Scientist: The target is a hydrogenase maturation protease from Massilia: MIPIRLIGIGSPSGDDRIGWDVIEALVASGLLQRFPAGTVEACCCDRPGALLALFREVELAVVIDAMQSGAPAGTVRRLGAEELAPGQGMVSCHGIGVAEQLALGRALGLLPPALLLYGIEAPHAAAAAEPAPEVRAAIPELLRLLVSDLEDRLGAKPGLGAAAVGPGQP

The starting minibinder is: LSLRERLGPRGQAIARDLFNAFVLAEPRGVSAARIRDARRTVAGYLVDPETTDLILELVAEMHAEWRRENQ

Co-folded model of the target and the binder:
């Protein structure tokens, strides 16, 4: 089986760390243990320029990154590779950004068979040492969506019963 | 002035990203047509056409050097 790779893009400071924070939260939560060993791998990446190498020999790549799209801070988005417009992903001052890497990979035949992007809207509060509270607060929602997508992809749906969606009140 | 000096750190980083992608795609060499396709992709996002031409010239130099070292 070709593995699924989860890639959190980030850097050490502020809202730009959010992709790493998602990976760290996912690992600490134990949610990856729902899947057979060796089918899902998670890693952190410090620049978009490394993405195409991380796509090699994987069936699904999931890229997690900060976004600037005009939505309120902390908005979670799930996108296909072709839906990320130029400048909406993390913009790197040290190379090609995420959108450009994906376009380059498509032109060169380097994209995996399947690719998903998760973005957290983060308007780049450059002075902050930590992600903004509303950006960090988006992590649980992103993890829920991510795990659901992995379960759908791998066929590992819990319980089949819709009990969690039952008519009961919250 | 060398290509690297004319491009500065940002242009050099872009060239490195492109070079790495070309090595992944076609380790033995990349056709002129593939280079032109990559140029269109990058130029549409980041840089003016003149800077893009310099970046691609640097990538070609890097790829030739890499090929000599990995034969």
């Amino acid at each position: 089986m070709i593995p699924i790779r989860l890639i959190g893009i980030g850097s050490p400071s502020g809202d730009d760390r959010i992709g790493w924070d998602v990976i760290e939260a996912l690992v600490a939560s134990g949610l990856l243990q729902r899947f057979p060993a060796g089918t899902v791998e998670a890693c952190c990446c410090d620049r978009p320029g490394a993405l195409l190498a991380l796509f090699r020999e994987v069936e699904l790549a999931v890229v997690i990154d900060a976004m600037q799209s005009g939505a309120p801070a902390g908005t979670v988005r799930r996108l296909g590779a072709e839906e990320l417009a130029p400048g909406q992903g993390m913009v790197s001052c040290h190379g090609i950004g995420v959108a450009e890497q994906l376009a380059l990979g498509r032109a060169l035949g380097l994209l995996p068979p399947a690719l998903l992007l998760y973005g957290i809207e983060a308007p780049h509060a450059a002075a902050a040492a930590e992600p903004a509270p509303e950006v960090r607060a988006a992590i649980p929602e992103l993890l829920r969506l991510l795990v659901s997508d992995l379960e759908d992809r791998l066929g590992a749906k819990p319980g089949l019963g819709a009990a969690a969606v039952g008519p009961g009140q919250p | 002035l060398s290509l690297r000096e004319r491009l500065g750190p940002r242009g050099q980083a872009i060239a490195r990203d492109l070079f790495n992608a070309f090595v992944l795609a076609e380790p033995r060499g990349v056709s002129a047509a593939r280079i032109r396709d990559a140029r269109r992709t990058v130029a549409g996002y980041l840089v003016d056409p003149e800077t893009t031409d310099l970046i691609l010239e640097l990538v070609a130099e890097m790829h030739a050097e890499w090929r000599r070292e990995n034969q």

All structures and effects on binding discussed here are computed, not measured.

The first variant is Y45->F, in the binder's third helix, where the tyrosine rests against target P86, E100 and A103. What does removing its hydroxyl do?

Colleague: It is predicted to boost binding, so this variant becomes the baseline. The phenylalanine lies against target I96 and E100. A less polar ring may settle more easily beside the hydrophobic I96, at least as this design sits on the target.

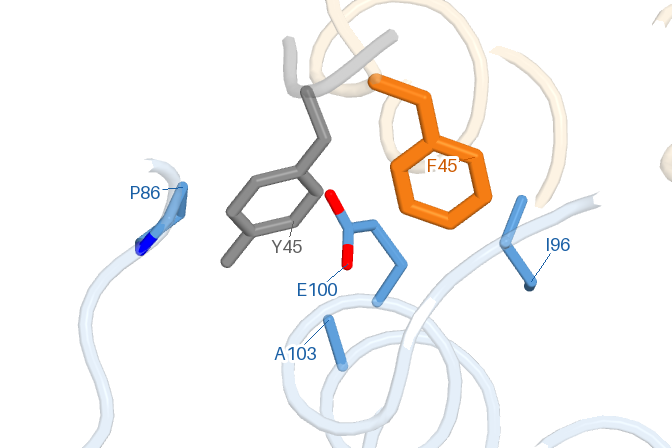
Binder edit Y45->F, with the old side chain in gray, the new one in orange, and target P86, I96, E100 and A103 in blue. Throughout, dashed lines are the polar contacts of just the one model drawn; a bond that most other predictions lack is treated as absent in the text.

Scientist: In the binder's second helix, L18 touches target L104. How does L18->F fare?

Colleague: The predicted effect is negative, and the leucine stays. The ring reaches both I96 and L104 on the target, so lost contact is not the explanation. Perhaps a flat, bulky ring fits this hydrophobic surface less comfortably than leucine does.

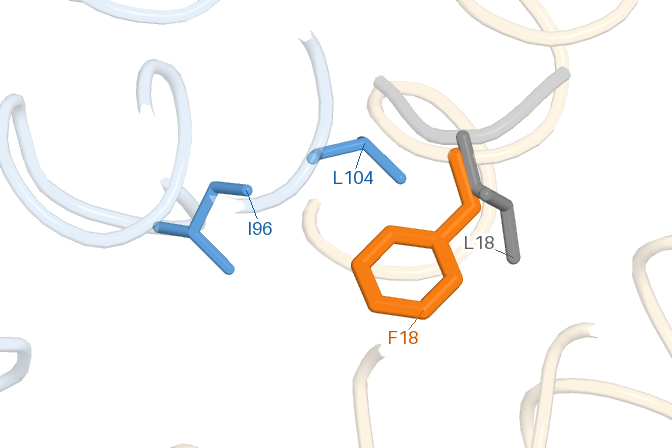
Binder edit L18->F beside target I96 and L104.

Scientist: Binder A21, a turn further along, also meets target L104. What about A21->E?

Colleague: That is predicted to diminish binding sharply, so the baseline is unchanged. The variant has no reliable placement on the target from which to read contacts. The likely trouble is that glutamate brings both bulk and charge to a hydrophobic spot that a methyl group occupies in the baseline.

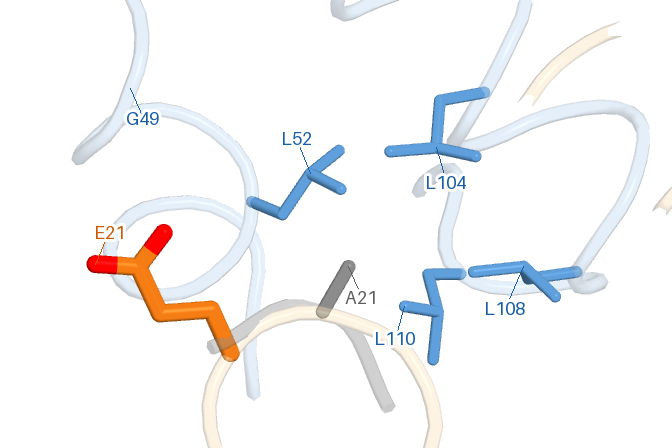
Binder edit A21->E with target G49, L52, L104, L108 and L110.

Scientist: D17, in the same binder helix, leans on target I96 and hydrogen-bonds to target Q101. What happens with D17->Y?

Colleague: The predicted effect is strongly negative, and aspartate is kept. No dependable bound arrangement emerges. I infer that the large ring cannot reproduce the short carboxylate's hydrogen bond and may crowd the target loop carrying I96.

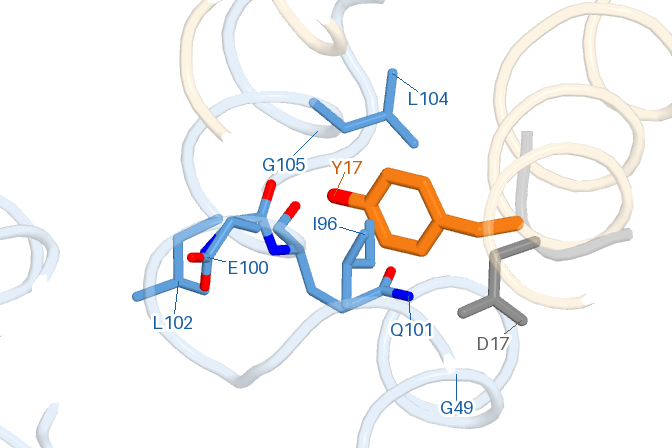
Binder edit D17->Y, overlaid on the earlier design's pose, with target G49, I96, Q101 and L104.

Scientist: Binder L24, also in the second helix, sits among target L52, A53, R56 and L110. How does L24->M compare?

Colleague: Methionine is predicted to diminish binding and is not carried forward. It still touches target L52, A53 and L110, but no longer R56. Leucine's branched shape probably fills this patch better, and the more flexible methionine may cost more to hold in place.

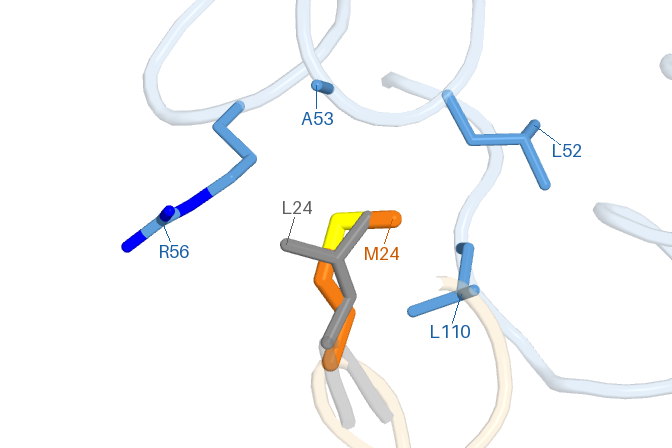
Binder edit L24->M among target L52, A53, R56 and L110.

Scientist: Early in that helix, binder P9 only grazes target H94. What does P9->Y do?

Colleague: Predicted binding is essentially unchanged, so the baseline keeps proline. The tyrosine finds no lasting contact with the target. This position seems to lie at the rim, where a larger side chain need not add any interface.

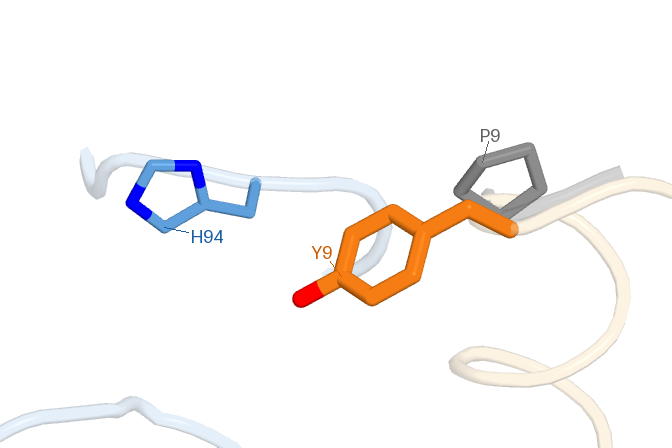
Binder edit P9->Y near target H94.

Scientist: Toward the helix's other end, binder A25 lies against target L110. And A25->Y?

Colleague: Here the predicted effect is large and negative, and alanine remains. The variant cannot be placed on the target with confidence. Alanine presumably lets the helix come close to the target loop around L110, leaving too little room for an aromatic ring.

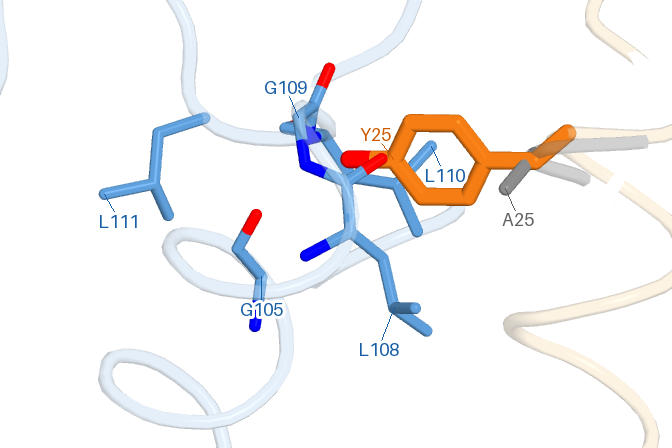
Binder edit A25->Y, superimposed on the earlier design's pose, with target G105, L108, G109 and L110.

Scientist: R10, in the binder's second helix, just brushes target G95. What comes of R10->G?

Colleague: The edit is predicted to diminish binding, so arginine stays. Glycine makes no consistent contact with the target, but losing so light a touch hardly explains the result. Its flexible backbone may also make the helix less stable.

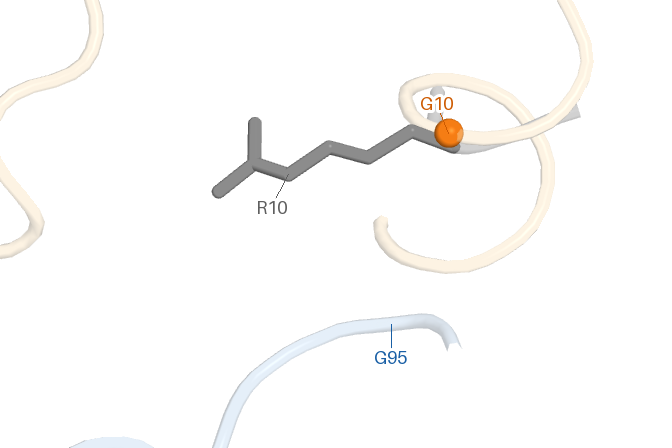
Binder edit R10->G near target G95.

Scientist: Back at binder D17, which touches target I96 and hydrogen-bonds to Q101, what about D17->K?

Colleague: Lysine is predicted to diminish binding greatly, and the baseline stands. The bound position is too uncertain to assign contacts. A short, negative hydrogen-bond acceptor becomes a long, positive donor, which probably disrupts the polar pairing and may be unwelcome near target R47.

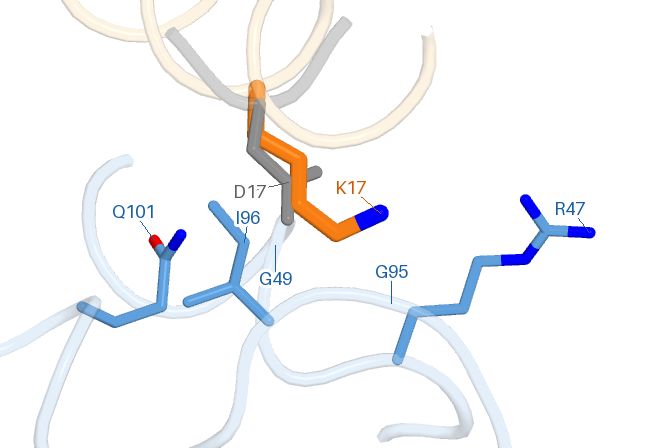
Binder edit D17->K with target R47, G49, G95, I96 and Q101.

Scientist: A21->R puts arginine in place of the binder alanine that rests on target L104. What is the outcome?

Colleague: A strongly negative predicted effect, so alanine is retained. As with glutamate, there is no trustworthy bound structure. Since both charges fare badly, the likely problem is fitting any long, charged group into this tight hydrophobic space.

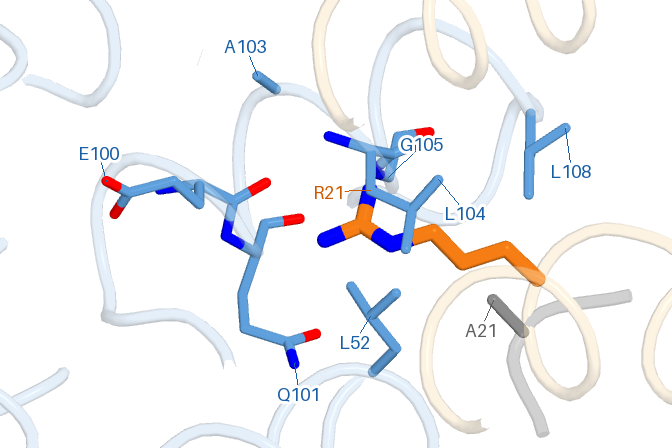
Binder edit A21->R, laid over the earlier design's pose, with target L52, Q101, L104 and L108.

Scientist: In the third helix, binder T41 contacts target A103 and L104. How does T41->S do?

Colleague: It is predicted to diminish binding, and threonine stays. Serine only skims target A107, and elsewhere binder A13 loses its contact with target H94. Threonine's extra methyl group probably supplies packing against the target helix that serine cannot.

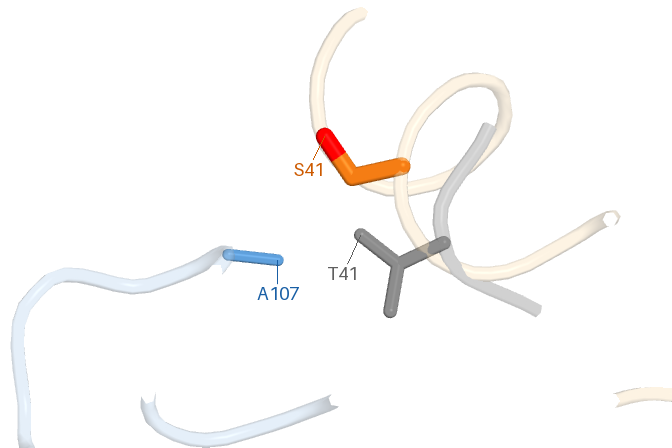
Binder edit T41->S near target A107, with the old binder overlaid on the new pose.

Scientist: Suppose the edit is D17->P, replacing the binder aspartate that meets target I96 and Q101. What then?

Colleague: The predicted effect is heavily negative, so D17 is kept. This variant has no convincing placement either. Proline offers no side-chain hydrogen bond and tends to distort the middle of a helix. With tyrosine, lysine and proline all faring alike, the simplest inference is that the aspartate itself matters.

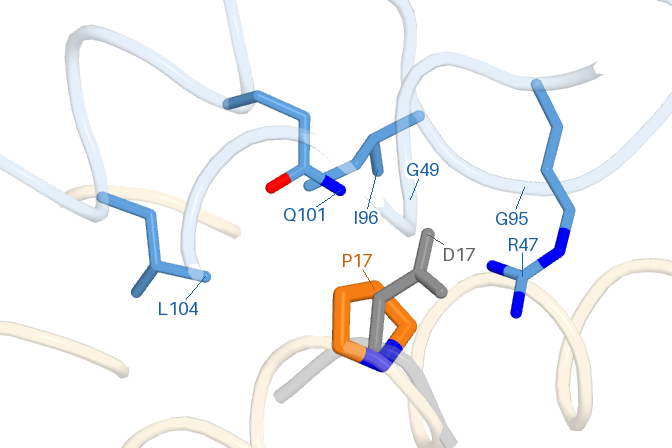
Binder edit D17->P, set onto the earlier design's pose, with target G49, G95, I96 and Q101.

Scientist: And A21->I, which gives the binder a larger hydrophobic side chain where alanine touches target L104?

Colleague: Isoleucine is predicted to diminish binding, though less than the charged replacements, and is not adopted. It contacts target L52 instead of L104. Binder F45 picks up target P86 and L104, while binder L24 loses target L110. The extra bulk seems to shift the binder, suggesting that position 21 needs to be small as well as nonpolar.

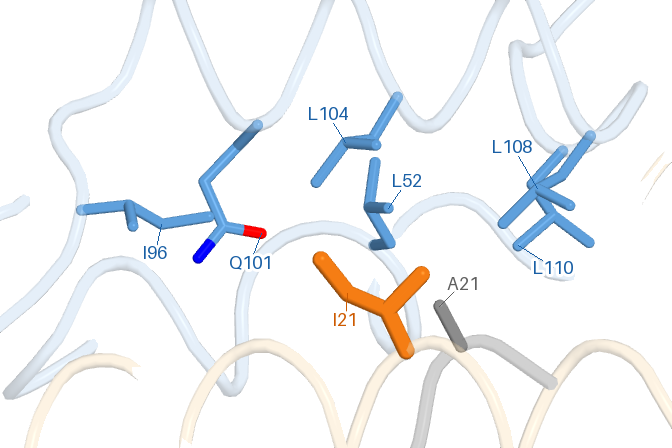
Binder edit A21->I with target L52, I96, L104 and L110.

Scientist: R39, in the binder's third helix, has no persistent contact with the target. What does R39->S do?

Colleague: It is predicted to boost binding substantially, and the new baseline carries both Y45->F and R39->S. The serine itself only grazes target L104. Elsewhere, binder V42 gains target E100 and binder F45 gains target P86, while binder A13 loses target H94. Removing the long, charged arginine may let the third helix seat differently, although the contacts do not fully explain so large an effect.

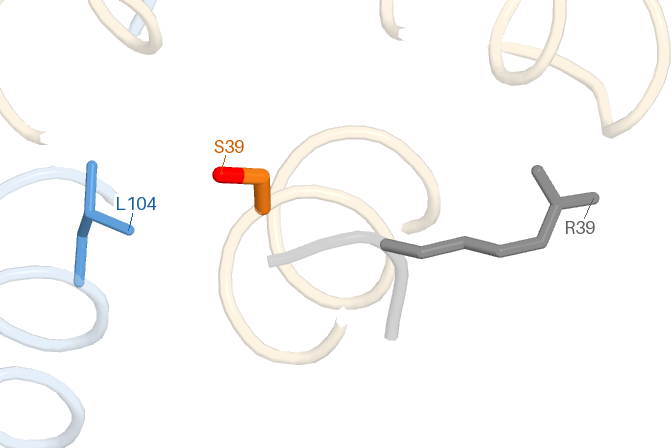
Binder edit R39->S near target L104, with the old binder superimposed on the new pose.

Scientist: Binder F45 now rests on target P86 and G87. What if F45->Y restores the hydroxyl?

Colleague: The predicted effect is neutral, so phenylalanine stays in the baseline. Tyrosine touches the same target residues. Phenylalanine's earlier advantage therefore seems to depend on context: with the ring against this loop, the hydroxyl may be easy to accommodate.

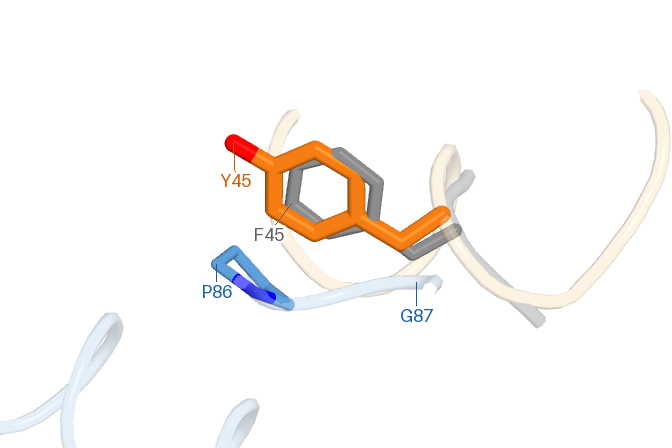
Binder edit F45->Y beside target P86 and G87.

Scientist: What about F45->L, which swaps the binder's ring on target P86 and G87 for an aliphatic side chain?

Colleague: Predicted binding holds about level, and the baseline again keeps F45. Leucine makes no stable target contact, while binder A13 regains target H94. Either the ring contributes little in this arrangement, or the regained contact offsets its loss.

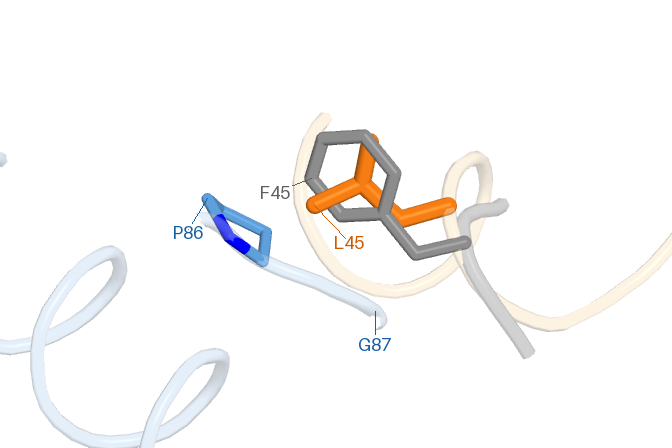
Binder edit F45->L with target P86 and G87.

Scientist: Binder S39 lightly touches target L104. How does S39->G turn out?

Colleague: There is no appreciable change in predicted binding, so serine remains. Glycine has no regular contact with the target. Binder R10 and I14 gain target V91, and binder D17 gains a hydrogen bond to target Q101. Meanwhile, binder I14 loses target G95, and binder V42 loses target I96 and E100. Since glycine does about as well as serine, the earlier gain probably comes from removing arginine.

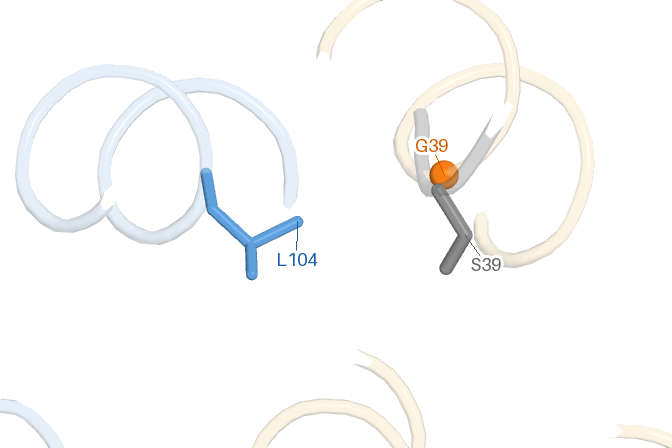
Binder edit S39->G near target L104.

Scientist: In the baseline, binder L18 nestles against target I96 and L104. What is the effect of L18->N?

Colleague: The predicted effect is negative, and leucine is kept. Asparagine makes only glancing contact with those residues, although binder V42 gains target A103. A polar amide is probably a poor partner for two hydrocarbon side chains. Taken with L18->F, this suggests that both shape and hydrophobicity count here.

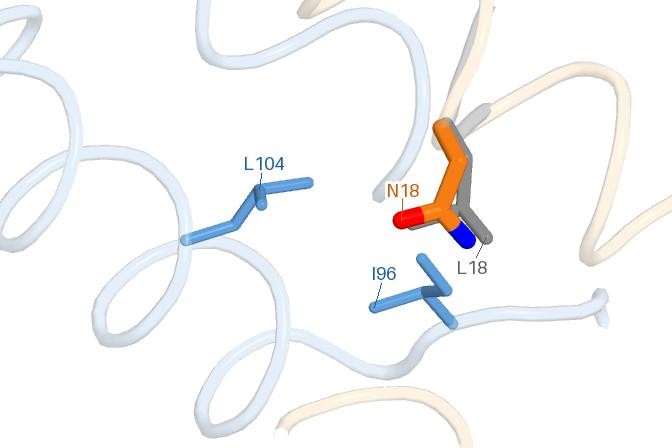
Binder edit L18->N beside target I96 and L104.

Scientist: Which design comes out best overall?

Colleague: The one with Y45->F + R39->S. Together these edits are predicted to boost binding greatly over the start, and the interface is modelled with confidence. Its sequence is: LSLRERLGPRGQAIARDLFNAFVLAEPRGVSAARIRDASRTVAGFLVDPETTDLILELVAEMHAEWRRENQ

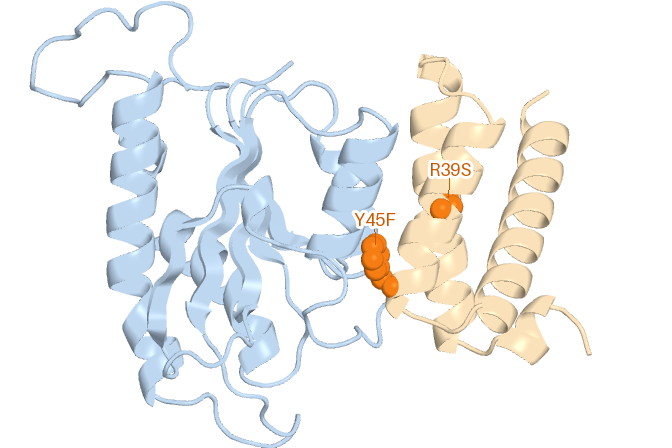
The whole final complex, with the target in pale blue, the binder in pale orange, and the side chains changed by Y45->F + R39->S as orange spheres.

Scientist: So what does this target want from a binder?

Colleague: The predictions favor two helices fitted closely to a mostly hydrophobic surface. On the binder's second helix, L18 covers target I96 and L104, and L24 covers target L52, A53, R56 and L110. Leucine is preferred to the alternatives tried at both. Binder A21 and A25 are best kept small, against target L104, L108 and L110. The main polar position is binder D17, where aspartate is favored; in the final model it hydrogen-bonds to the backbone of target I96.

On the binder's third helix, the predictions favor threonine over serine at 41, and serine or glycine over arginine at 39. Once S39 is present, position 45 accepts phenylalanine, tyrosine or leucine. Binder I35 and A38 meet target L108, binder V42 and L46 meet target I96 and E100, and binder R28 and R34 hydrogen-bond to the target backbone at G109 and A107, respectively, though no variant tests those positions.

The predictions argue most strongly against replacing binder D17, putting a long, charged side chain at 21, or putting a large ring at 25. They also disfavor isoleucine at 21, asparagine or phenylalanine at 18, methionine at 24 and glycine at 10.